The target is the putative metal-sulfur cluster biosynthetic enzyme from Desulfomonile tiedjei.

Target sequence: MSRRDELEQVLSQIIDPETGLSIVRMEIIHDLAEHDGKVSLVFRPSSPVCPMAYSLANAIKQKIGSIEWVDSVTINVENFVRADHLQSLLNG

Starting nanobody, numbered sequentially along the chain: QVQLQESGGGLVQPGGSLRLSCSASGSSISRYVLGWYRQALGKQRELVANIFSDGYINYIDSVKGRFTISRDNAKNMVYLQMNSLKPEDTAVYFCNAHNIGLTADYPNGYYWGQGTQVTVSS

Predicted starting complex, target first:
């Protein structure tokens, strides 16, 4: 299994409790990239105001960070009213 | 664990006002993001307003200037003052409490009330 396939597999396990759908089917993860154990992505929550964005972004970080070869995870938040606040919690 | 109960819904004419209340029990809500959501018949539930523990407030555009969210942490209460009501505001309104600091308990850490009906009709 490639590193990319492994990332997509763990992300597919995260279900949005509001929709019941996997987050990979909701097009909220963009620009997923891996280089030498450094993972980056753009998180665009489906609602610009809903605080579920915090729970989902934290779940994304935890799932990716649990992979043995992952050294770091960087999540850039877009289209969210408190993007800077959420990014500071995720990356701080 | 937090239990939420809404009250204050009812039937009101266009242009009228209602004040919704949400009582929390089980735990203090002081660290939660508190919100009001609504679900109209045949539509998905949508956020109306929320208020963070640090006082940051959001409203959707359609209610800005008409609705006011507030919280009273000492009483474990959150409120929605709804003025200048329109037929488009007709929905079941739900209170929500969301602990955004809980990373280990996903999808836990958020709670819903049972809802209160608001009907705006002449």

Every structure and every change in binding described here is a prediction, and none has been measured.

Step 1. Is the N58I/I100H/Y106A version a better binder than its parent, the starting design?

Result: No, they are predicted to be on par, so the parent stays. Binder Y106 hydrogen-bonds to the backbone of target I15 and lies against P17, S55, L56 and A59, all of which alanine gives up. Meanwhile, binder I58 sits more snugly against target V49 and V81, and binder H100 keeps target Y54 while adding S55 and a backbone hydrogen bond to target N58. Gains and losses may cancel.

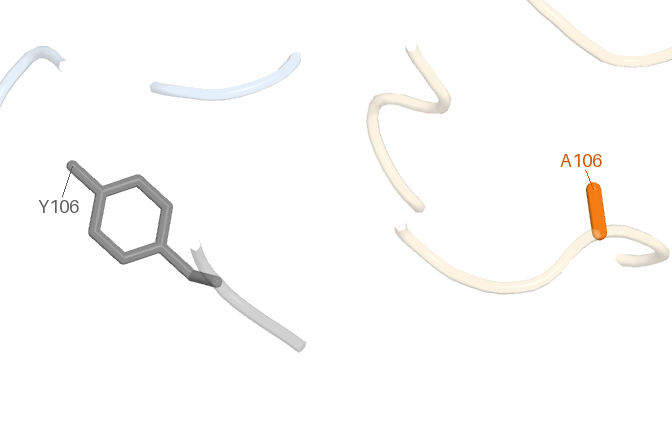
Y106A, with the old binder laid onto the new pose, the old side chain gray and the new one orange; target residues, blue in other close-ups, are too distant to draw. Each close-up shows one of several predicted models, with close polar atoms joined by dashes; the discussion ignores those that don't recur across predictions.

Step 2. How does N50Y/Y56N alter the interaction with the target?

Result: The predicted interaction is diminished, and the parent is kept. Binder Y50 preserves the hydrogen bond to the backbone of target V49 and adds packing against V49 and P51, while binder N56 still meets target R82. These contacts do not explain the decline.

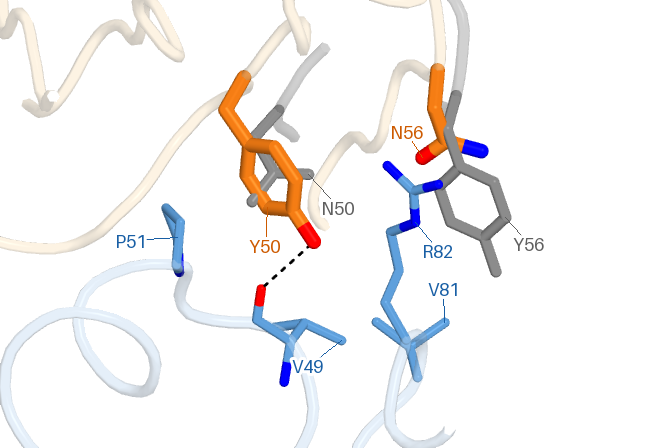
N50Y/Y56N with target V49, P51, V81 and R82.

Step 3. With G101H, is binding tightened or loosened?

Result: Tightened, according to the prediction, and this variant becomes the parent. The glycine in the binder's CDR3 loop has no lasting contact, whereas histidine reaches L89 on a target helix. The swap is made alone, so it earns the credit, probably by covering a hydrophobic side chain that glycine cannot reach.

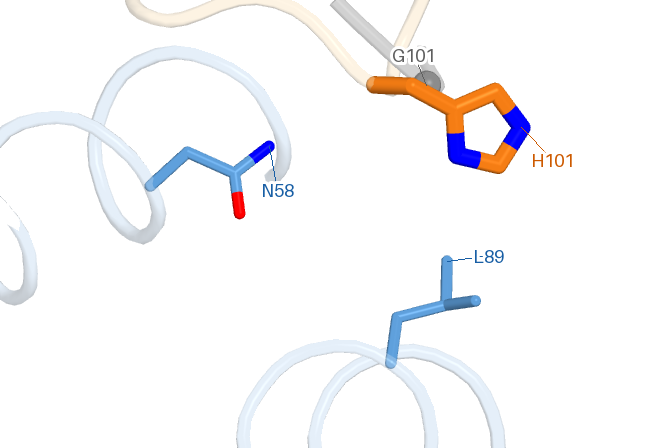
G101H with target N58 and L89.

Step 4. Could Y56F/L102F boost affinity for the target?

Result: No, it is expected to reduce binding, and the pair is dropped. In CDR2, binder F56 rests on target R82 as the tyrosine does. In CDR3, binder L102 grazes target S55 and N58, and phenylalanine loses even that. This hints at L102F as the cause, though neither swap is tested alone.

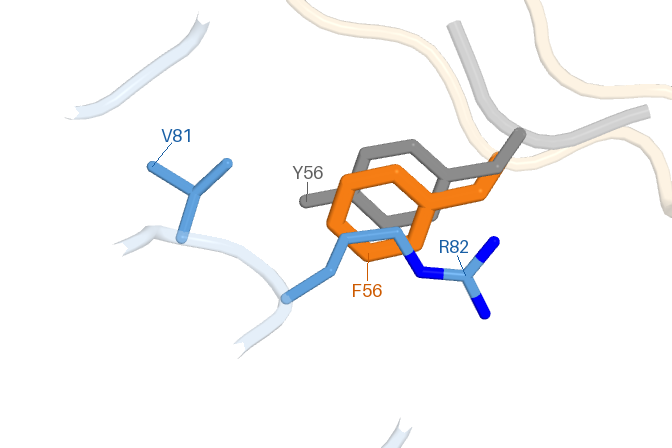
Y56F with target V81 and R82.

Step 5. Does R31I/N58V make a better binder than the parent?

Result: Yes, it is predicted to bind better, and both swaps are carried forward. Binder position 31, in CDR1, has no stable contact before or after. In CDR2, binder N58 only brushes target V81, but valine settles against both V49 and V81, and binder N50 gains contact with target P51. A nonpolar side chain plausibly suits these target valines, although a contribution from R31I cannot be excluded.

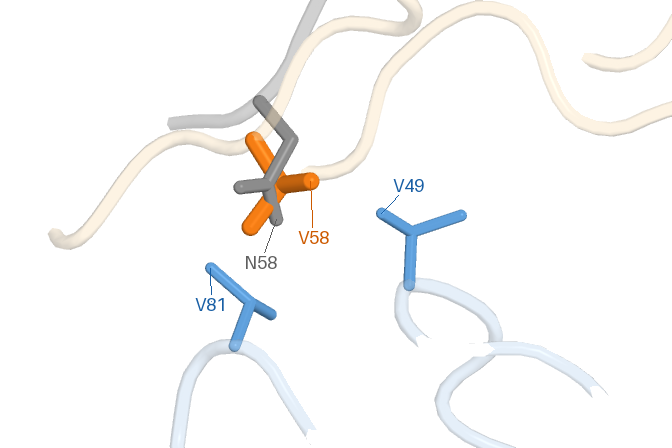
Binder N58V with target V49 and V81.

Step 6. What does V33L/F52L/A104T do to the interaction?

Result: It is greatly diminished in the prediction, and the parent stands. In the parent, binder V33 touches target P51, and binder F52 lies against target Y54 and R82. Binder A104 nestles against target S55 and L56, with a hydrogen bond between its backbone and that of S55. The variant cannot be placed reliably, so crowding at 33 or 104 and loss of the aromatic ring remain only possible causes.

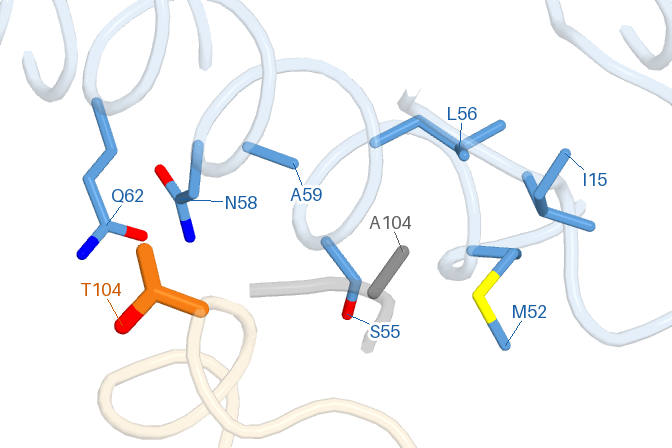
A104T, with the variant laid onto the parent's pose, among target I15, M52, S55, L56, N58, A59 and Q62.

Step 7. Does N99R tighten or loosen binding?

Result: It loosens predicted binding sharply and is discarded. Binder N99, in CDR3, only skims target S55, and arginine finds no steady partner. The binder shifts, and its I100 and L102 lose their backbone hydrogen bonds to target N58. The asparagine may therefore help shape the loop despite making little contact itself.

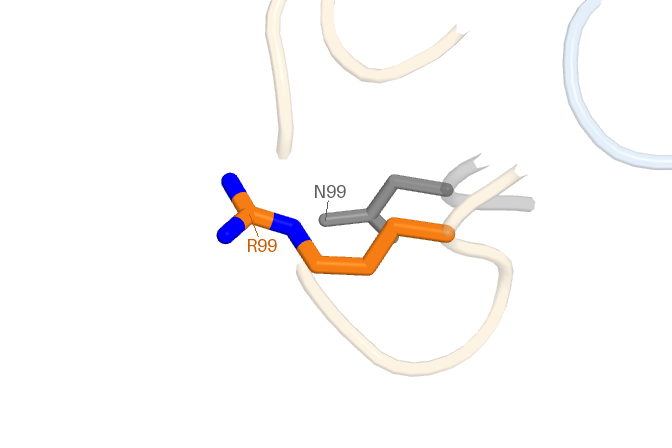
N99R, with no target residue near enough to draw.

Step 8. Might Y56D/I100L raise affinity?

Result: No, computed binding falls steeply, so the parent remains. There, binder Y56 leans on target R82, while binder I100 lies against target Y54 and hydrogen-bonds through its backbone to target N58. Aspartate could in principle pair with arginine, and leucine is an isomer of isoleucine, yet the variant has no trustworthy pose. The blame cannot be divided between the swaps.

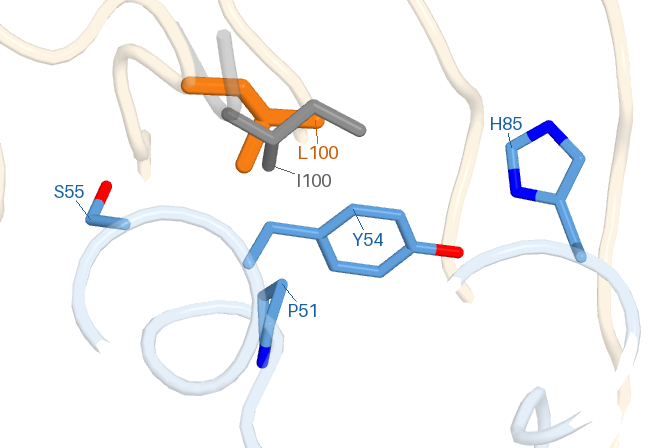
I100L with target P51, Y54, S55 and H85.

Step 9. Is the V33F version a better binder than the parent?

Result: No, it is predicted to be far poorer and is set aside. Binder V33, in CDR1, sits on target P51, whereas phenylalanine meets target Y54 in a shifted pose. Binder H98 loses its packing with target P51, binder V58 leaves target V81, and the bond from binder I100 to target N58 breaks. The ring seems too large for the space that valine fills.

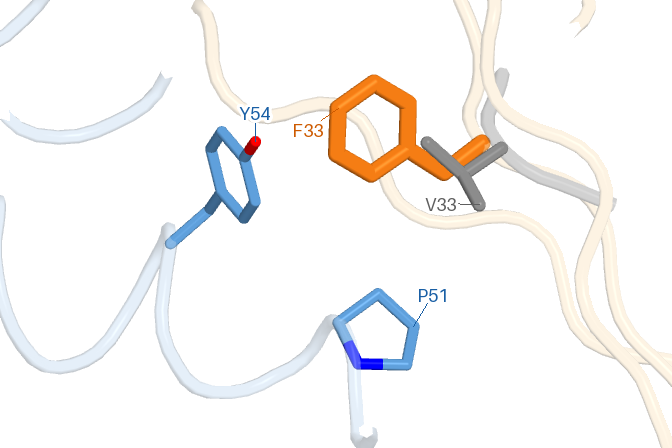
V33F with target P51 and Y54.

Step 10. How does the interaction change with Y56W/I100V/H101N?

Result: The modelled interaction is much diminished, and the parent is unchanged. Binder W56 and V100 keep their predecessors' contacts, but binder N101 only grazes target L89 and N58. Binder T103 also loses target A59 and Q62, and the backbone bond between binder A104 and target S55 disappears. Weaker coverage of L89 fits the lesson of step 3, though any of the swaps could contribute.

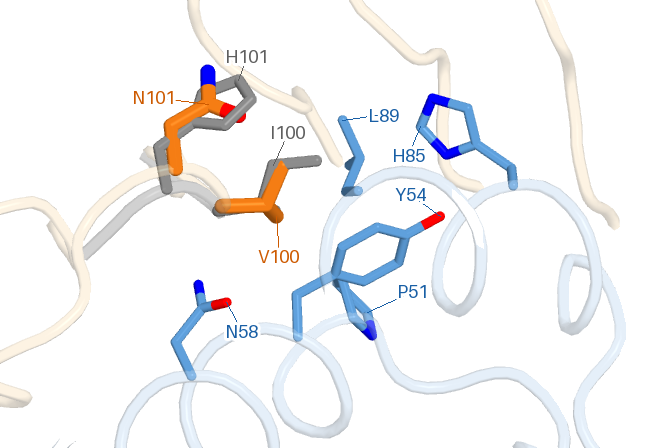
I100V/H101N with target P51, Y54, N58, H85 and L89.

Step 11. With F52L/I100W, is the hold on the target tighter or looser?

Result: Much looser, by the prediction, and neither swap is kept. Binder F52 and I100 both press on target Y54 in the parent, with F52 also meeting target R82. No dependable pose emerges for the variant. Shrinking one neighbour of that tyrosine while enlarging the other may spoil the fit around it.

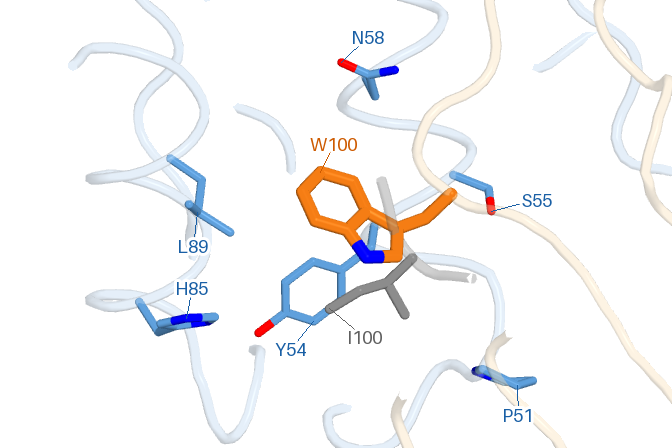
I100W with target P51, Y54, S55, N58, H85 and L89.

Step 12. Could Y56F/T103S/Y106D strengthen binding?

Result: Yes, it boosts predicted binding and gives a new parent. Binder F56 keeps target R82, so that contact does not need the tyrosine hydroxyl. Binder T103 touches target N58, A59 and Q62, while the smaller serine retains only A59. Binder Y106 has no steady contact by this stage, and neither does aspartate. Nearby, binder Y110 trades a hydrogen bond to target E18 for packing against P17. The contacts offer no clear reason for the gain.

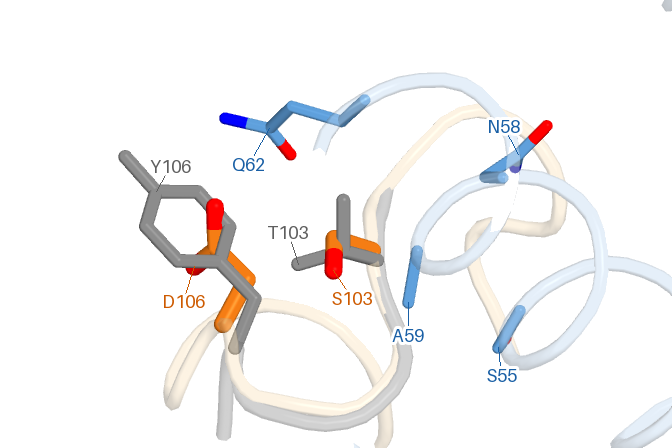
T103S/Y106D with target S55, N58, A59 and Q62.

Step 13. Does the F56Y/V58N/H98L version bind better than the parent?

Result: No, it is computed to be far poorer, and the parent holds. Binder positions 56 and 58 revert to their starting residues, keeping target R82 but weakening the contact with target V49. Binder L98 still lies against target P51 and M52, but cannot make histidine's hydrogen bond to S55, and binder A104 loses its hold on that serine too. Lost polar contacts around S55 are a plausible cause, alongside the reversions.

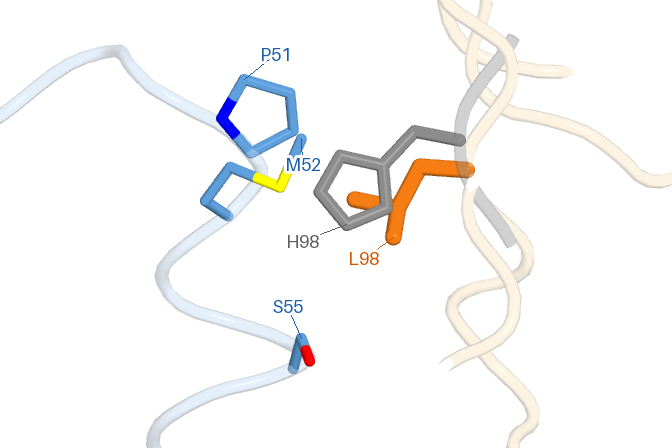
H98L with target P51, M52 and S55.

Step 14. What effect does F52D/A104W have on the interaction?

Result: The predicted interaction is severely diminished, so the pair is left behind. Binder D52 forms a salt bridge with target R82 but gives up the ring's packing against Y54. Binder W104 spreads over target I15, P17, M52 and S55, without alanine's backbone bond to S55. Binder V33 and N50 also lose target P51. The new contacts apparently cannot replace the close fit of the old ones.

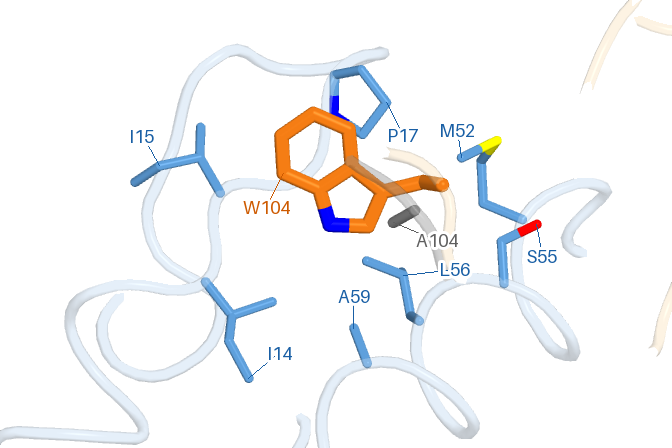
A104W with target I14, I15, P17, M52, S55, L56 and A59.

Step 15. Is binding tightened or loosened by F52L/D54Q?

Result: Greatly loosened, as modelled, and the parent is retained. These CDR2 swaps remove both the ring that meets target Y54 and R82 and the negative charge that pairs with R82. The variant's placement is too uncertain to read contacts from, but a weaker grip on that arginine is a reasonable inference.

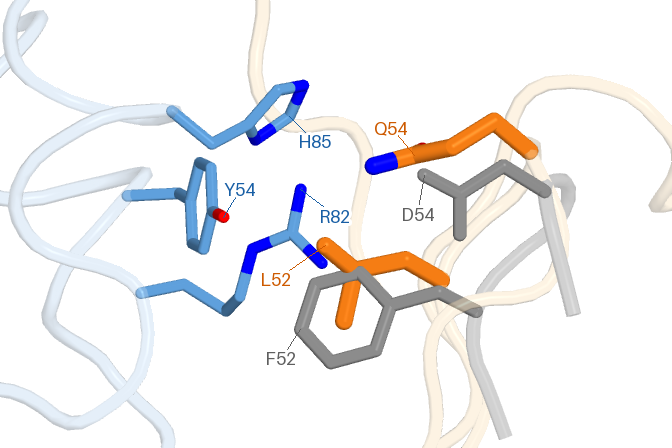
F52L/D54Q with target Y54, R82 and H85.

Step 16. Can I100H/H101Y/A104N increase affinity?

Result: No, it is expected to reduce binding greatly and is not adopted. In the parent, these CDR3 positions engage target Y54 and N58, L89, and S55 and L56, respectively. The variant has no reliable pose. Since I100H also appears in the level outcome of step 1, the other swaps or the combination may be responsible, though the parent differs here.

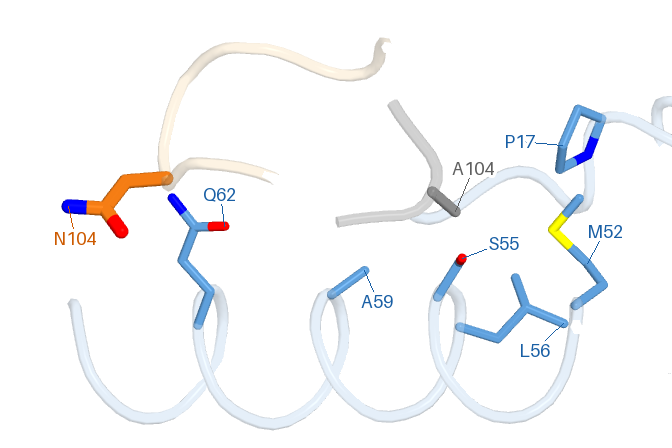
A104N, with the variant laid onto the parent's pose, among target P17, M52, S55, L56, A59 and Q62.

Step 17. Is D54P/L102I/S103G an improvement on the parent?

Result: No, predicted binding is far poorer, and the parent stays. Proline at binder position 54 ends the salt bridge with target R82. Binder I102 lacks leucine's backbone bond to target N58, and binder G103 merely skims the helix where serine rests on target A59. Proline and glycine also alter backbone flexibility, so both loops may be disturbed.

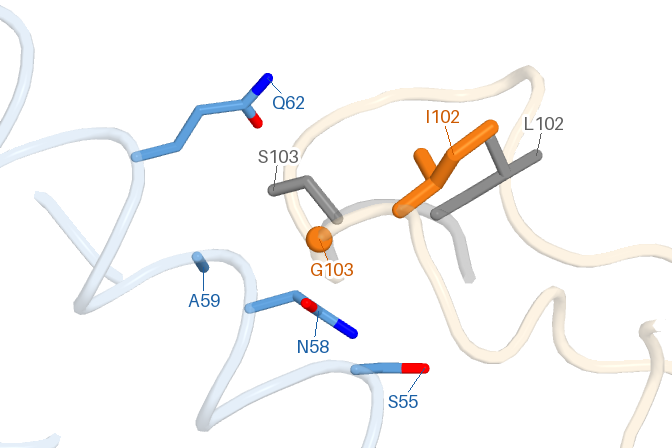
L102I/S103G with target S55, N58, A59 and Q62.

Step 18. How does S103W affect the interaction?

Result: The computed interaction is strongly diminished, and the swap is rejected. Binder W103 touches target N58 and Q62 as well as A59, and binder L102 gains a backbone bond to target S55, but binder Y110 loses target P17. The contacts do not readily explain so large a fall. The bulky ring may strain the way CDR3 lies along the helix.

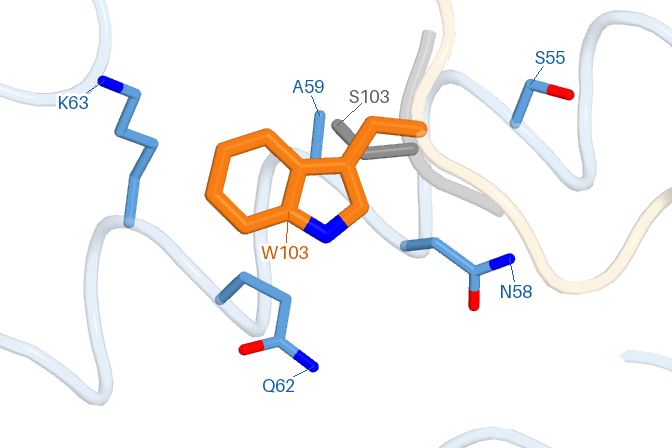
S103W with target S55, N58, A59, Q62 and K63.

The best design overall is the parent from step 12. It carries R31I/Y56F/N58V/G101H/T103S/Y106D and is predicted to bind far better than the start, with a confidently modelled interface.

Final sequence: QVQLQESGGGLVQPGGSLRLSCSASGSSISIYVLGWYRQALGKQRELVANIFSDGFIVYIDSVKGRFTISRDNAKNMVYLQMNSLKPEDTAVYFCNAHNIHLSADDPNGYYWGQGTQVTVSS

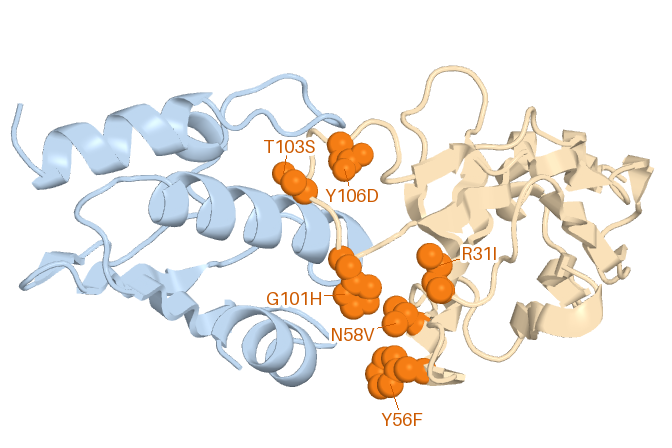
The whole final complex, with the target pale blue, the binder pale orange and the side chains that differ from the start as orange spheres.

The predictions favor a binder whose CDR3 lies closely along the target helix running from P51 to Q62. Binder H98 covers target P51 and M52 and hydrogen-bonds to S55, while the backbones of binder I100 and L102 bond to target N58, and that of binder A104 to target S55. The favored loop has asparagine at 99, isoleucine at 100 against target Y54, and small residues at 103 and 104, with binder Y110 over target P17 and M52. Histidine at 101, reaching target L89, is the only gain traced to a single swap.

Elsewhere, the predictions favor compact valines at binder positions 33 and 58, against target P51 and V49, supported by binder N50 and L47. Around target R82 they favor aromatic rings at binder positions 52 and 56 and an acidic side chain at 54, although these preferences come from combined swaps.

The clearest things to avoid are large rings at binder positions 33 and 103 and arginine at 99, each of which alone sharply lowers predicted binding. Every combination that replaces binder F52, D54 or H98, or enlarges A104, also fares far worse in the predictions, even when it adds new contacts.